A binder for this site on a DUF2116 family Zn-ribbon domain-containing protein from Bacteroidota faces mixed chemistry. Strands bearing tyrosines and hydrophobic side chains run into lysine-rich loops, so it must cover nonpolar surface while accommodating positive charges and hydroxyl groups.

The binder here is a nanobody, altered by one mutation at a time. All structures and binding effects described are computed, not measured. Residues are numbered sequentially along each chain, rather than by an antibody scheme.

Target: MEPKTCLHCSKELVGRADKKFCDNQCRNEYNNTQNGTSNNYIRKVNRIIKMNRNILAELTPKDKSIKVTQKELTKLGFSFEYFTNTYTTKAEKTYFFCYEYGYLDLGSNYFALVYNKSYFEEK

Starting nanobody, the first running best: EVQLQASGGGLVQAGGSLRLSCAASRSFDYGEEFGWYRQAPGKQRELVASILAADFTSYPDSVKGRFAISRDNAENTVYLQMNSLKPEDTAVYYCNTEIGFGGDFWGQGTQVTVSS

Predicted structure:
Amino acid sequence: MEPKTCLHCSKELVGRADKKFCDNQCRNEYNNTQNGTSNNYIRKVNRIIKMNRNILAELTPKDKSIKVTQKELTKLGFSFEYFTNTYTTKAEKTYFFCYEYGYLDLGSNYFALVYNKSYFEEK
Amino acid sequence: EVQLQASGGGLVQAGGSLRLSCAASRSFDYGEEFGWYRQAPGKQRELVASILAADFTSYPDSVKGRFAISRDNAENTVYLQMNSLKPEDTAVYYCNTEIGFGGDFWGQGTQVTVSS
Repeated sequence: MEPKTCLHCSKELVGRADKKFCDNQCRNEYNNTQNGTSNNYIRKVNRIIKMNRNILAELTPKDKSIKVTQKELTKLGFSFEYFTNTYTTKAEKTYFFCYEYGYLDLGSNYFALVYNKSYFEEK
Repeated sequence: EVQLQASGGGLVQAGGSLRLSCAASRSFDYGEEFGWYRQAPGKQRELVASILAADFTSYPDSVKGRFAISRDNAENTVYLQMNSLKPEDTAVYYCNTEIGFGGDFWGQGTQVTVSS
């Protein structure tokens, strides 16, 4: 069995069998690096979805749906790659949502945009 | 909770027309699906018209060109105009909505009978 080494600095550890770090500084730096990498990816995707939501919010009235072209959305920087959830109707049409705002593909490069008034009522 | 009240069914001769109404107890301005379904004895319930956001409508081939769905948001009412009726259109007709992008509510059926 190889000697246990610190997960951050690789120095040989002495003490308890469950020891993973030399000291609190090594533990904190290791955790910050691991969490930082993971959190950076999460924040990147969240930023894209938030940008999508803000684009939809600028275009969409809260009391009706509207129709826009795909070009209008992409001109504003909209990304169809990321969303928070979907809703598929019994007519087998699927709305995609970025939080409280959604879009439905109407064909011919048109989309319907909607606001879910019930979104914040889930508590 | 939404209440749906379907009406307008009846007996009509082939080639005739009927207009069904479905009144909802709350607003449906948010692009939720409204649909008309029918069920003949011994058959599965089938979609015959739907209306979605931006008044996007769709119909199966069996009724396309003969049936038209519409809605009046101020009256909270959805309509089904049925023209050129055939005996095979005989069924109980139901309205449905998915208000709130997750709710699923059905009206009581209204009988449509088309005589030859």

## Ala54 to aspartate

In the nanobody's CDR2, the backbone of Ala54 hydrogen-bonds to target Ser65. What happens with aspartate in place of Ala54?

Result: A large loss of affinity is predicted. The aspartate finds no lasting partner, and the nanobody shifts, gaining CDR1 contacts but losing the bond from its Ala53 to target Tyr95. A charged group probably fits poorly where the backbone approaches so closely.

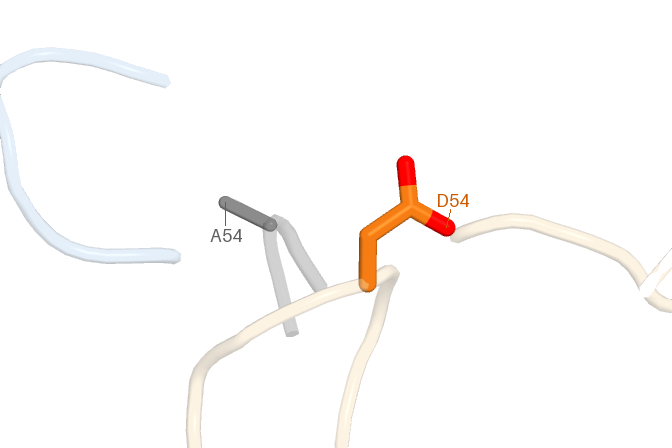
Aspartate in place of Ala54, with the old binder laid onto the new pose; close-ups show old side chains gray, new ones orange and target residues blue, though none is near enough here. Only one of the repeated predictions is pictured each time, with dashes for its possible hydrogen bonds; some don't hold up in repeat predictions, and the text doesn't count them.

## Ser50 to glycine

Ser50 in CDR2 only grazes target Ala91. How does glycine in place of Ser50 fare?

Result: It is expected to reduce affinity. The light contact disappears, and the nanobody's Phe56 leaves target Lys93. Glycine's flexibility may loosen CDR2.

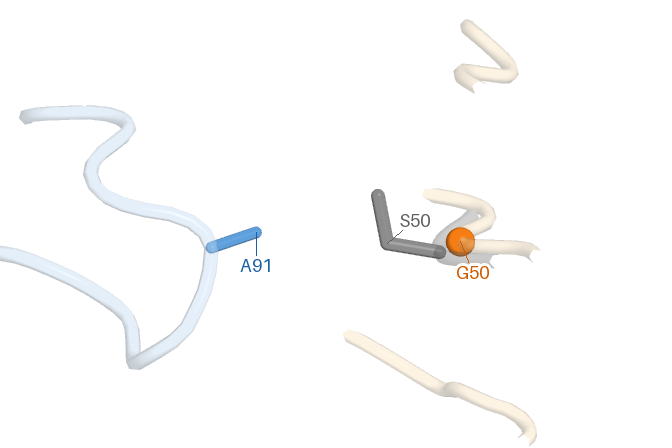
Glycine in place of Ser50, with target Ala91.

## Glu33 to tryptophan

CDR1's Glu33 rests against target Thr89. What does tryptophan in place of Glu33 do?

Result: Predicted affinity falls sharply. The ring reaches target Thr89 and Ala91, but the nanobody's Leu47 loses Ala91, and its Ala53 loses both packing and a hydrogen bond with target Tyr95. The bulky ring seems to displace its neighbors.

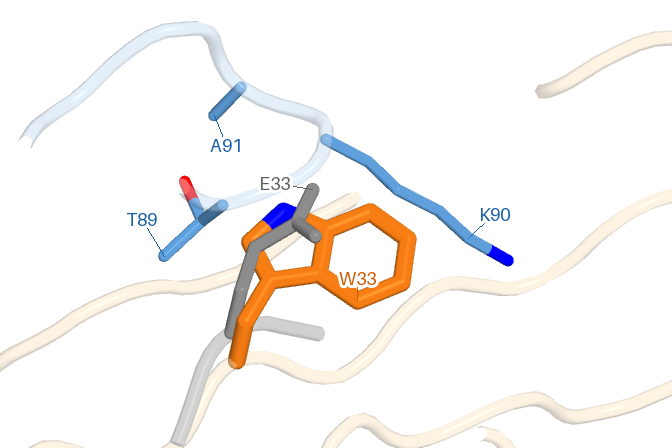
Tryptophan in place of Glu33, with target Thr89, Lys90 and Ala91.

## Asn96 to arginine

Asn96 in CDR3 lightly touches target Lys90. What follows from arginine in place of Asn96?

Result: The variant shows a large predicted loss. Arginine lies against Lys90, while the nanobody's Glu98 loses its packing on that lysine and its bond to the lysine's backbone. Crowding and like charges plausibly disturb the arrangement.

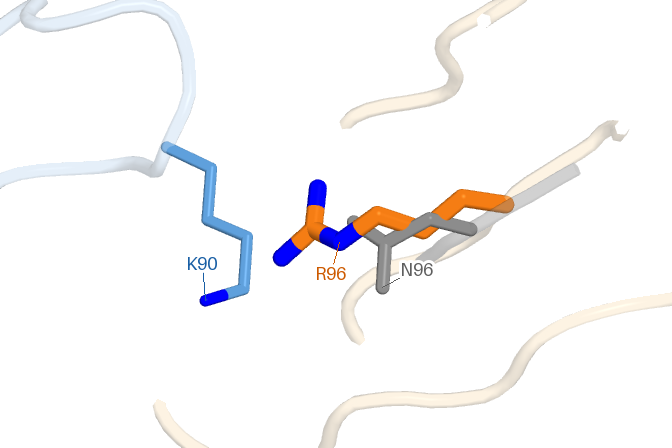
Arginine in place of Asn96, with target Lys90.

## Phe101 to serine

CDR3's Phe101 nestles among target Tyr87, Tyr95, Phe97, Val114 and Asn116. What is the effect of serine in place of Phe101?

Result: This is expected to reduce affinity greatly. Serine keeps none of those contacts, and the bond from the nanobody's Glu98 to Tyr87 also goes. A small polar group presumably cannot fill this largely aromatic patch.

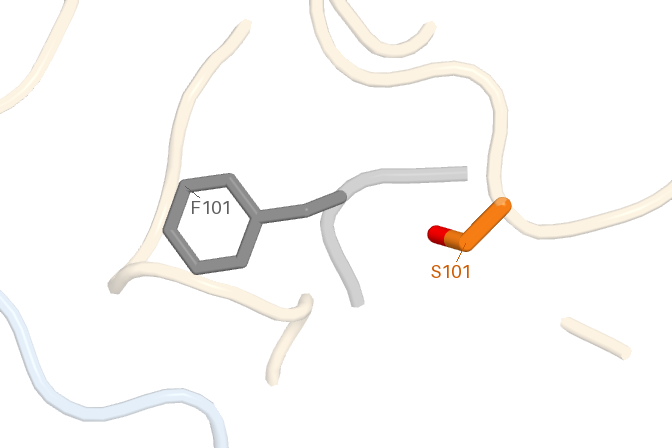
Serine in place of Phe101, with the old binder laid onto the new pose and no target residue near enough to draw.

## Asp29 to tyrosine

Asp29 in CDR1 has no persistent contact with the target. How does tyrosine in place of Asp29 compare?

Result: A gain is predicted, and this variant becomes the running best. Tyrosine packs against target Lys117, probably because a broad ring suits lysine's hydrocarbon stem. Elsewhere, target Lys90 gains a hydrogen bond from the nanobody's Asn96 and a salt bridge from its Glu98.

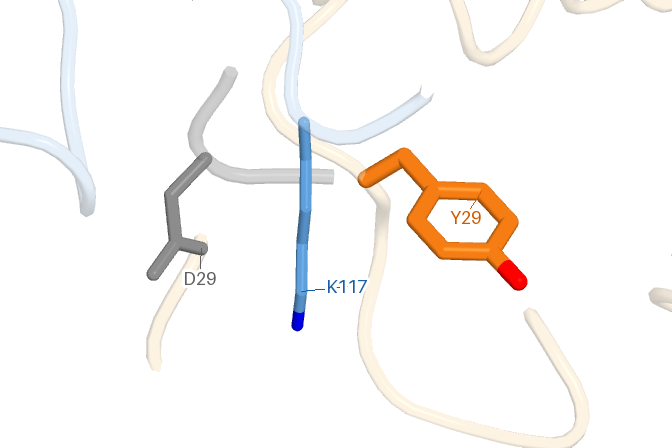
Tyrosine in place of Asp29, with target Lys117 and the old binder laid onto the new pose.

## Tyr29 to serine

The nanobody's Tyr29 now leans on target Lys117. What happens with serine in place of Tyr29?

Result: The predicted loss is large. Serine merely brushes target Tyr115 and Lys117, and the bond from the nanobody's Asn96 to target Lys90 disappears. This suggests that tyrosine's benefit comes from its ring, beyond simply removing aspartate's charge.

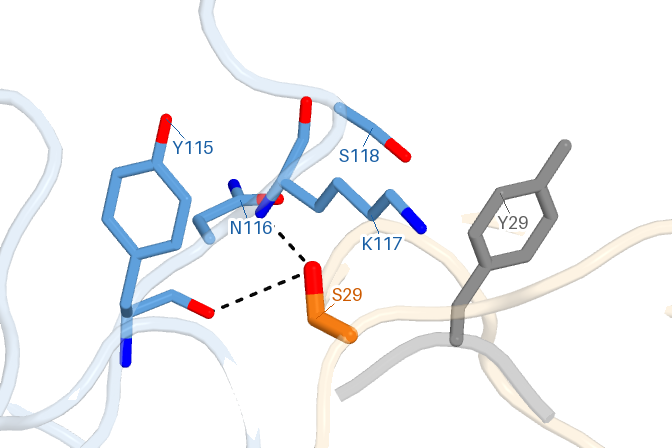
Serine in place of Tyr29, with target Tyr115, Asn116, Lys117 and Ser118.

## Glu98 to phenylalanine

CDR3's Glu98 packs against target Tyr87, Thr89 and Lys90, hydrogen-bonds to Tyr87 and the Lys90 backbone, and forms a salt bridge with Lys90. What about phenylalanine in place of Glu98?

Result: Affinity is expected to drop steeply, and no reliable binding arrangement emerges. Phenylalanine's ring can supply neither those hydrogen bonds nor the charge, which likely explains the loss.

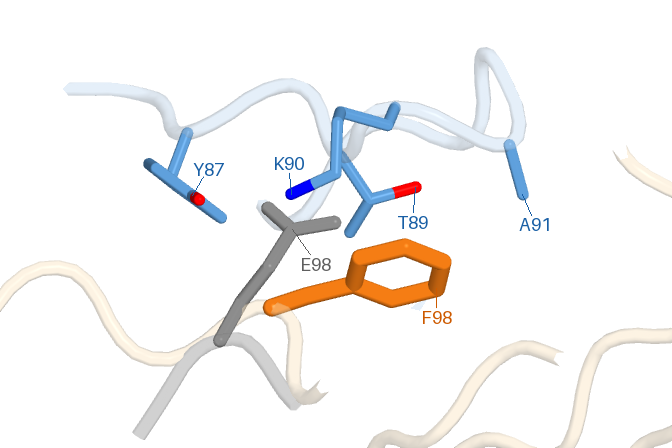
Phenylalanine in place of Glu98, laid onto the earlier design's pose, with target Tyr87, Thr89, Lys90 and Ala91.

## Glu33 to aspartate

The nanobody's Glu33 lies against target Thr89. What comes of aspartate in place of Glu33?

Result: Predicted affinity is about unchanged, and the running best keeps glutamate. Aspartate packs against and hydrogen-bonds to target Tyr95, while target Lys90 loses its bond to the nanobody's Asn96 and its salt bridge to Glu98. These changes may cancel out.

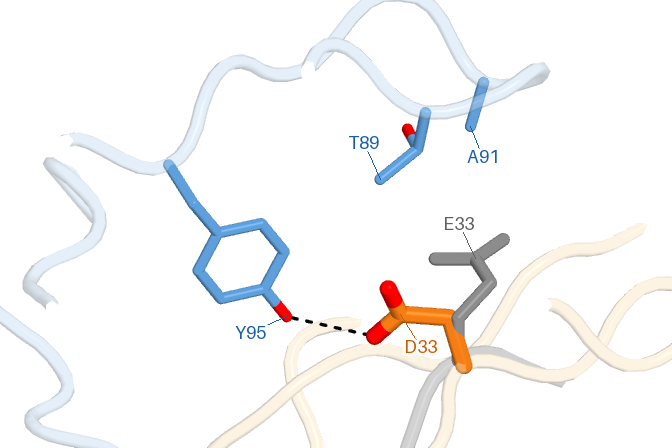
Aspartate in place of Glu33, with target Thr89, Ala91 and Tyr95.

## Gly102 to tyrosine

Gly102 in CDR3 makes glancing contact with target Tyr87. How does tyrosine in place of Gly102 fare?

Result: A large loss is predicted, with the nanobody's placement left uncertain. There may be no room for a ring, or the loop may need a backbone shape that glycine adopts most easily.

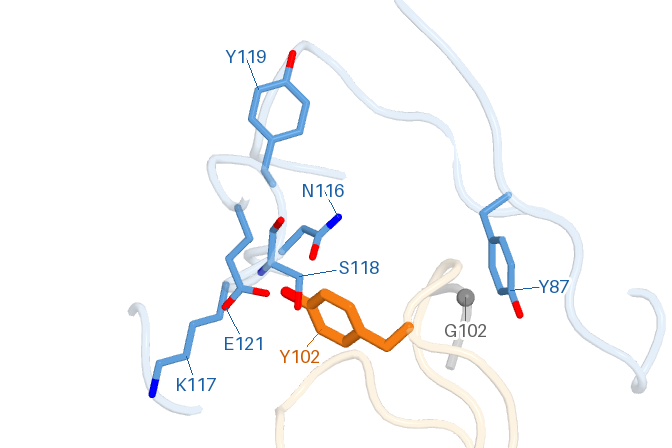
Tyrosine in place of Gly102, laid onto the earlier design's pose, with target Tyr87, Asn116, Lys117, Ser118, Tyr119 and Glu121.

## Asn96 to lysine

In the running best, Asn96 hydrogen-bonds to target Lys90. What does lysine in place of Asn96 do?

Result: It is expected to reduce affinity markedly, and the modelled complex is too uncertain to assign contacts. As with arginine, a long cation probably makes a poor neighbor for Lys90, whose bond it cannot accept.

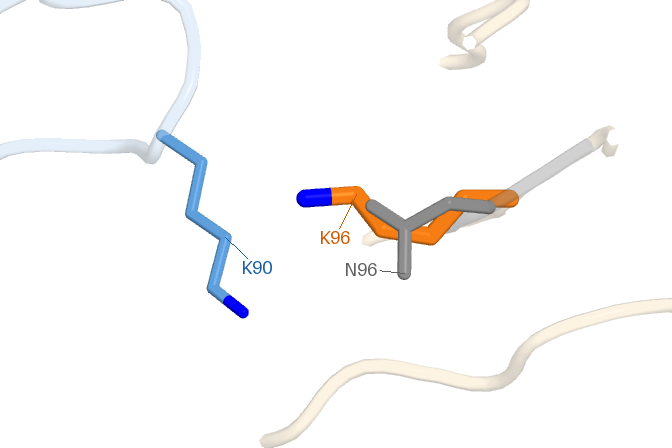
Lysine in place of Asn96, with target Lys90.

## Gly102 to glutamate

The nanobody's Gly102 just skims target Tyr87. What is the effect of glutamate in place of Gly102?

Result: Predicted affinity falls a long way, again without a dependable pose. That such different side chains both fare badly points to limited space or backbone geometry.

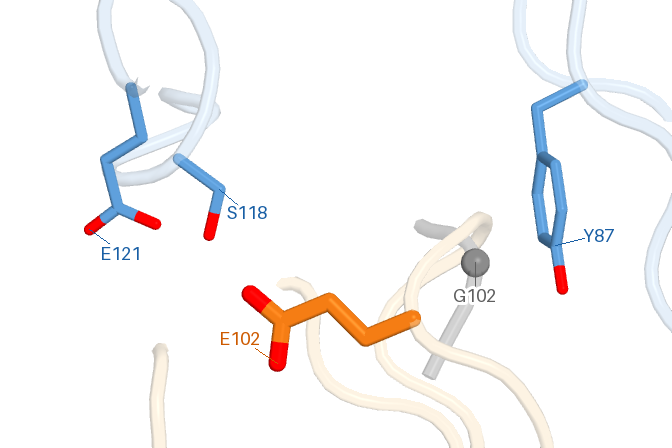
Glutamate in place of Gly102, laid onto the earlier design's pose, with target Tyr87, Ser118 and Glu121.

## Asp104 to glutamine

CDR3's Asp104 forms a salt bridge with target Lys90. What follows from glutamine in place of Asp104?

Result: A loss is predicted. Glutamine still touches Lys90, but the salt bridge is gone, as are the hydrogen bond from the nanobody's Asn96 and the salt bridge from its Glu98. Aspartate's charge may hold the lysine where those partners can reach it.

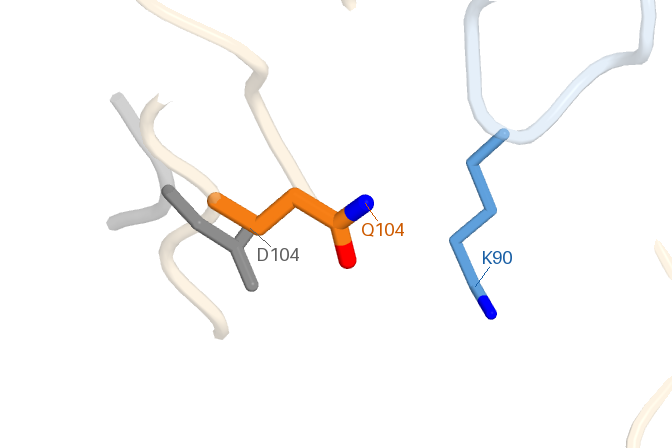
Glutamine in place of Asp104, with target Lys90.

## Ser58 to valine

Ser58 in CDR2 makes no sustained contact with the target. How does valine in place of Ser58 compare?

Result: The mutation is expected to enhance affinity and joins Tyr29 in the running best. Valine packs against target Ala91 and Lys93, likely offering nonpolar surface that serine lacks. The nanobody's Leu52 also reaches target Thr89, and its Gly100 backbone bonds to target Asn116.

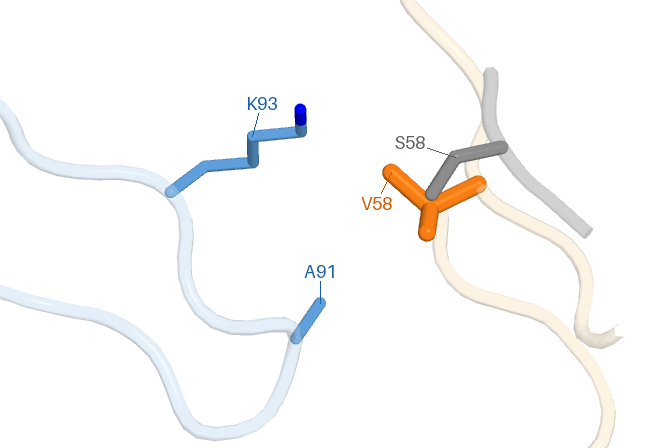
Valine in place of Ser58, with target Ala91 and Lys93.

## Ala53 to proline

CDR2's Ala53 packs against target Tyr95 and hydrogen-bonds to it through the backbone. What happens with proline in place of Ala53?

Result: The variant brings a large predicted loss. Proline touches target Tyr95, Ala112 and Val114, but the hydrogen bond vanishes, along with those from the nanobody's Gly31 to Tyr95 and its Ala54 to target Ser65. Rigid and lacking an amide hydrogen, proline probably upsets this backbone network, and new bonds elsewhere do not compensate.

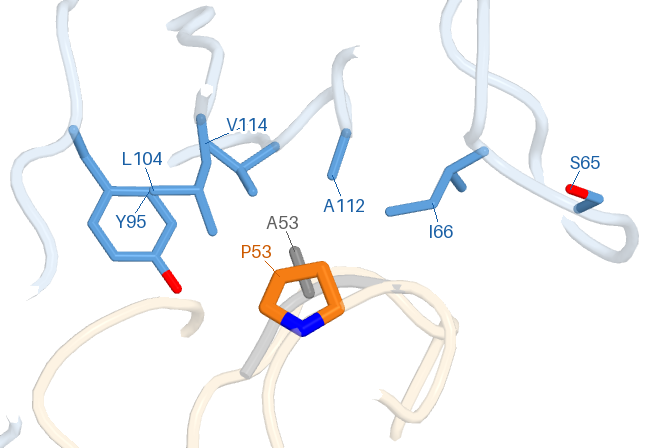
Proline in place of Ala53, with target Ser65, Ile66, Tyr95, Leu104, Ala112 and Val114.

## Leu52 to glutamate

Leu52 in CDR2 sits against target Thr89, Lys93 and Tyr95. What does glutamate in place of Leu52 do?

Result: Affinity is expected to fall substantially. Glutamate keeps Thr89 and Tyr95 and hydrogen-bonds to the latter, but leaves Lys93, and the nanobody's Gly31 loses its bond to Tyr95. Partly burying a charge likely costs more than the new bond returns.

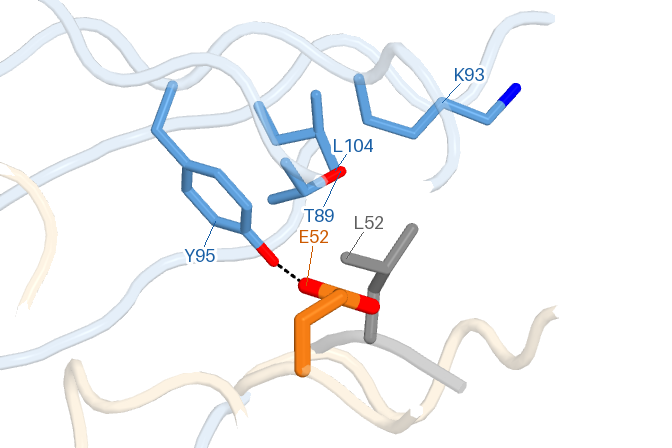
Glutamate in place of Leu52, with target Thr89, Lys93, Tyr95 and Leu104.

## Gly31 to asparagine

In CDR1, the backbone of Gly31 hydrogen-bonds to target Tyr95. What comes of asparagine in place of Gly31?

Result: Little change in affinity is predicted, so the running best keeps glycine. Asparagine gives up that bond but packs against target Val114 and bonds to the backbone of target Tyr115. With other contacts also traded, the exchange appears roughly even.

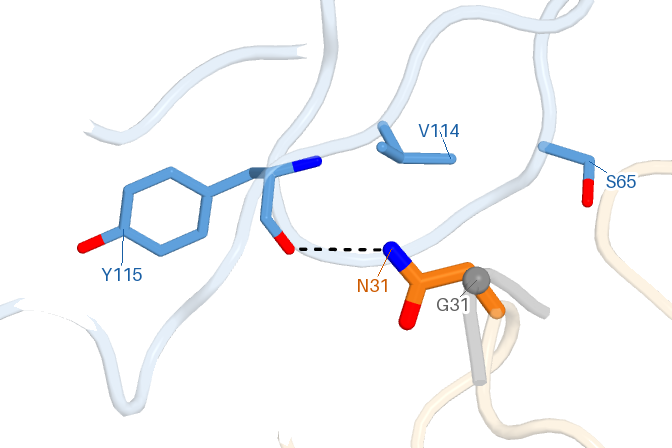
Asparagine in place of Gly31, with target Ser65, Val114 and Tyr115.

## Asn96 to proline

The nanobody's Asn96 hydrogen-bonds to target Lys90. How does proline in place of Asn96 fare?

Result: A large loss is predicted. Proline makes no lasting contact, and the nanobody's Glu98 loses its packing and salt bridge with Lys90. Since neutral proline fares badly too, repulsion cannot be the whole story here; asparagine's compact amide probably helps organize the lysine's surroundings.

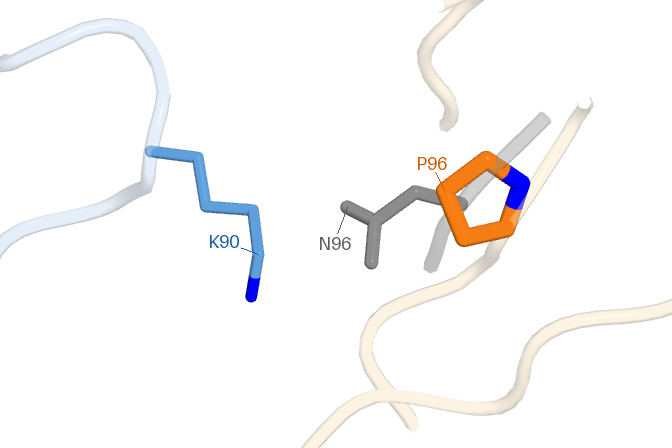
Proline in place of Asn96, with target Lys90.

## What this target wants

The overall best design carries tyrosine in place of Asp29 and valine in place of Ser58. Its modelled interface is confident, and its predicted gain over the start is large.

Final nanobody: EVQLQASGGGLVQAGGSLRLSCAASRSFYYGEEFGWYRQAPGKQRELVASILAADFTVYPDSVKGRFAISRDNAENTVYLQMNSLKPEDTAVYYCNTEIGFGGDFWGQGTQVTVSS

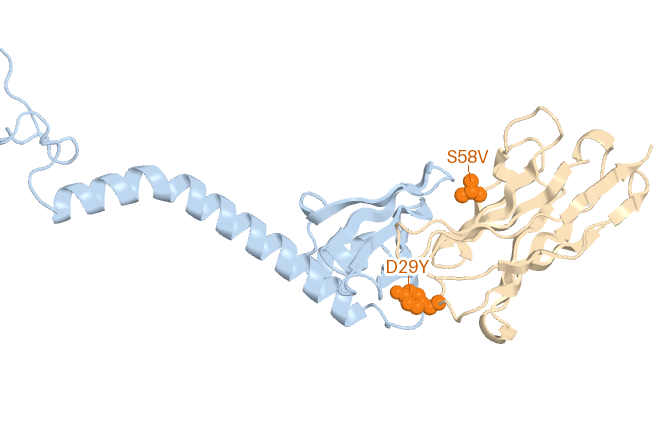
The whole final complex, with the target pale blue, the nanobody pale orange and side chains that differ from the start as orange spheres.

The predictions favor a polar cradle for target Lys90, built from the nanobody's neutral Asn96 and acidic Glu98 and Asp104, with framework Tyr37 and Trp106 packed alongside. They also favor aromatic rings at nanobody position 101, against the patch around target Tyr87, Tyr95 and Phe97, and at position 29, where the final model shows contacts with target Lys62, Asp63, Lys64, Tyr115 and Lys117.

In CDR2, they favor nonpolar Leu52 and Val58 near target Lys93, and small Ala53 and Ala54, whose backbones bond to target Tyr95 and Ser65. Nanobody position 33 accepts either acid, and position 31 glycine or asparagine.

On the nanobody, the predictions argue against bulk at 33, acids at 52 or 54, proline at 53 or 96, positive charge at 96, and removing the charge at 98 or 104. They also favor retaining Ser50 and Gly102, which matter despite hardly touching the target.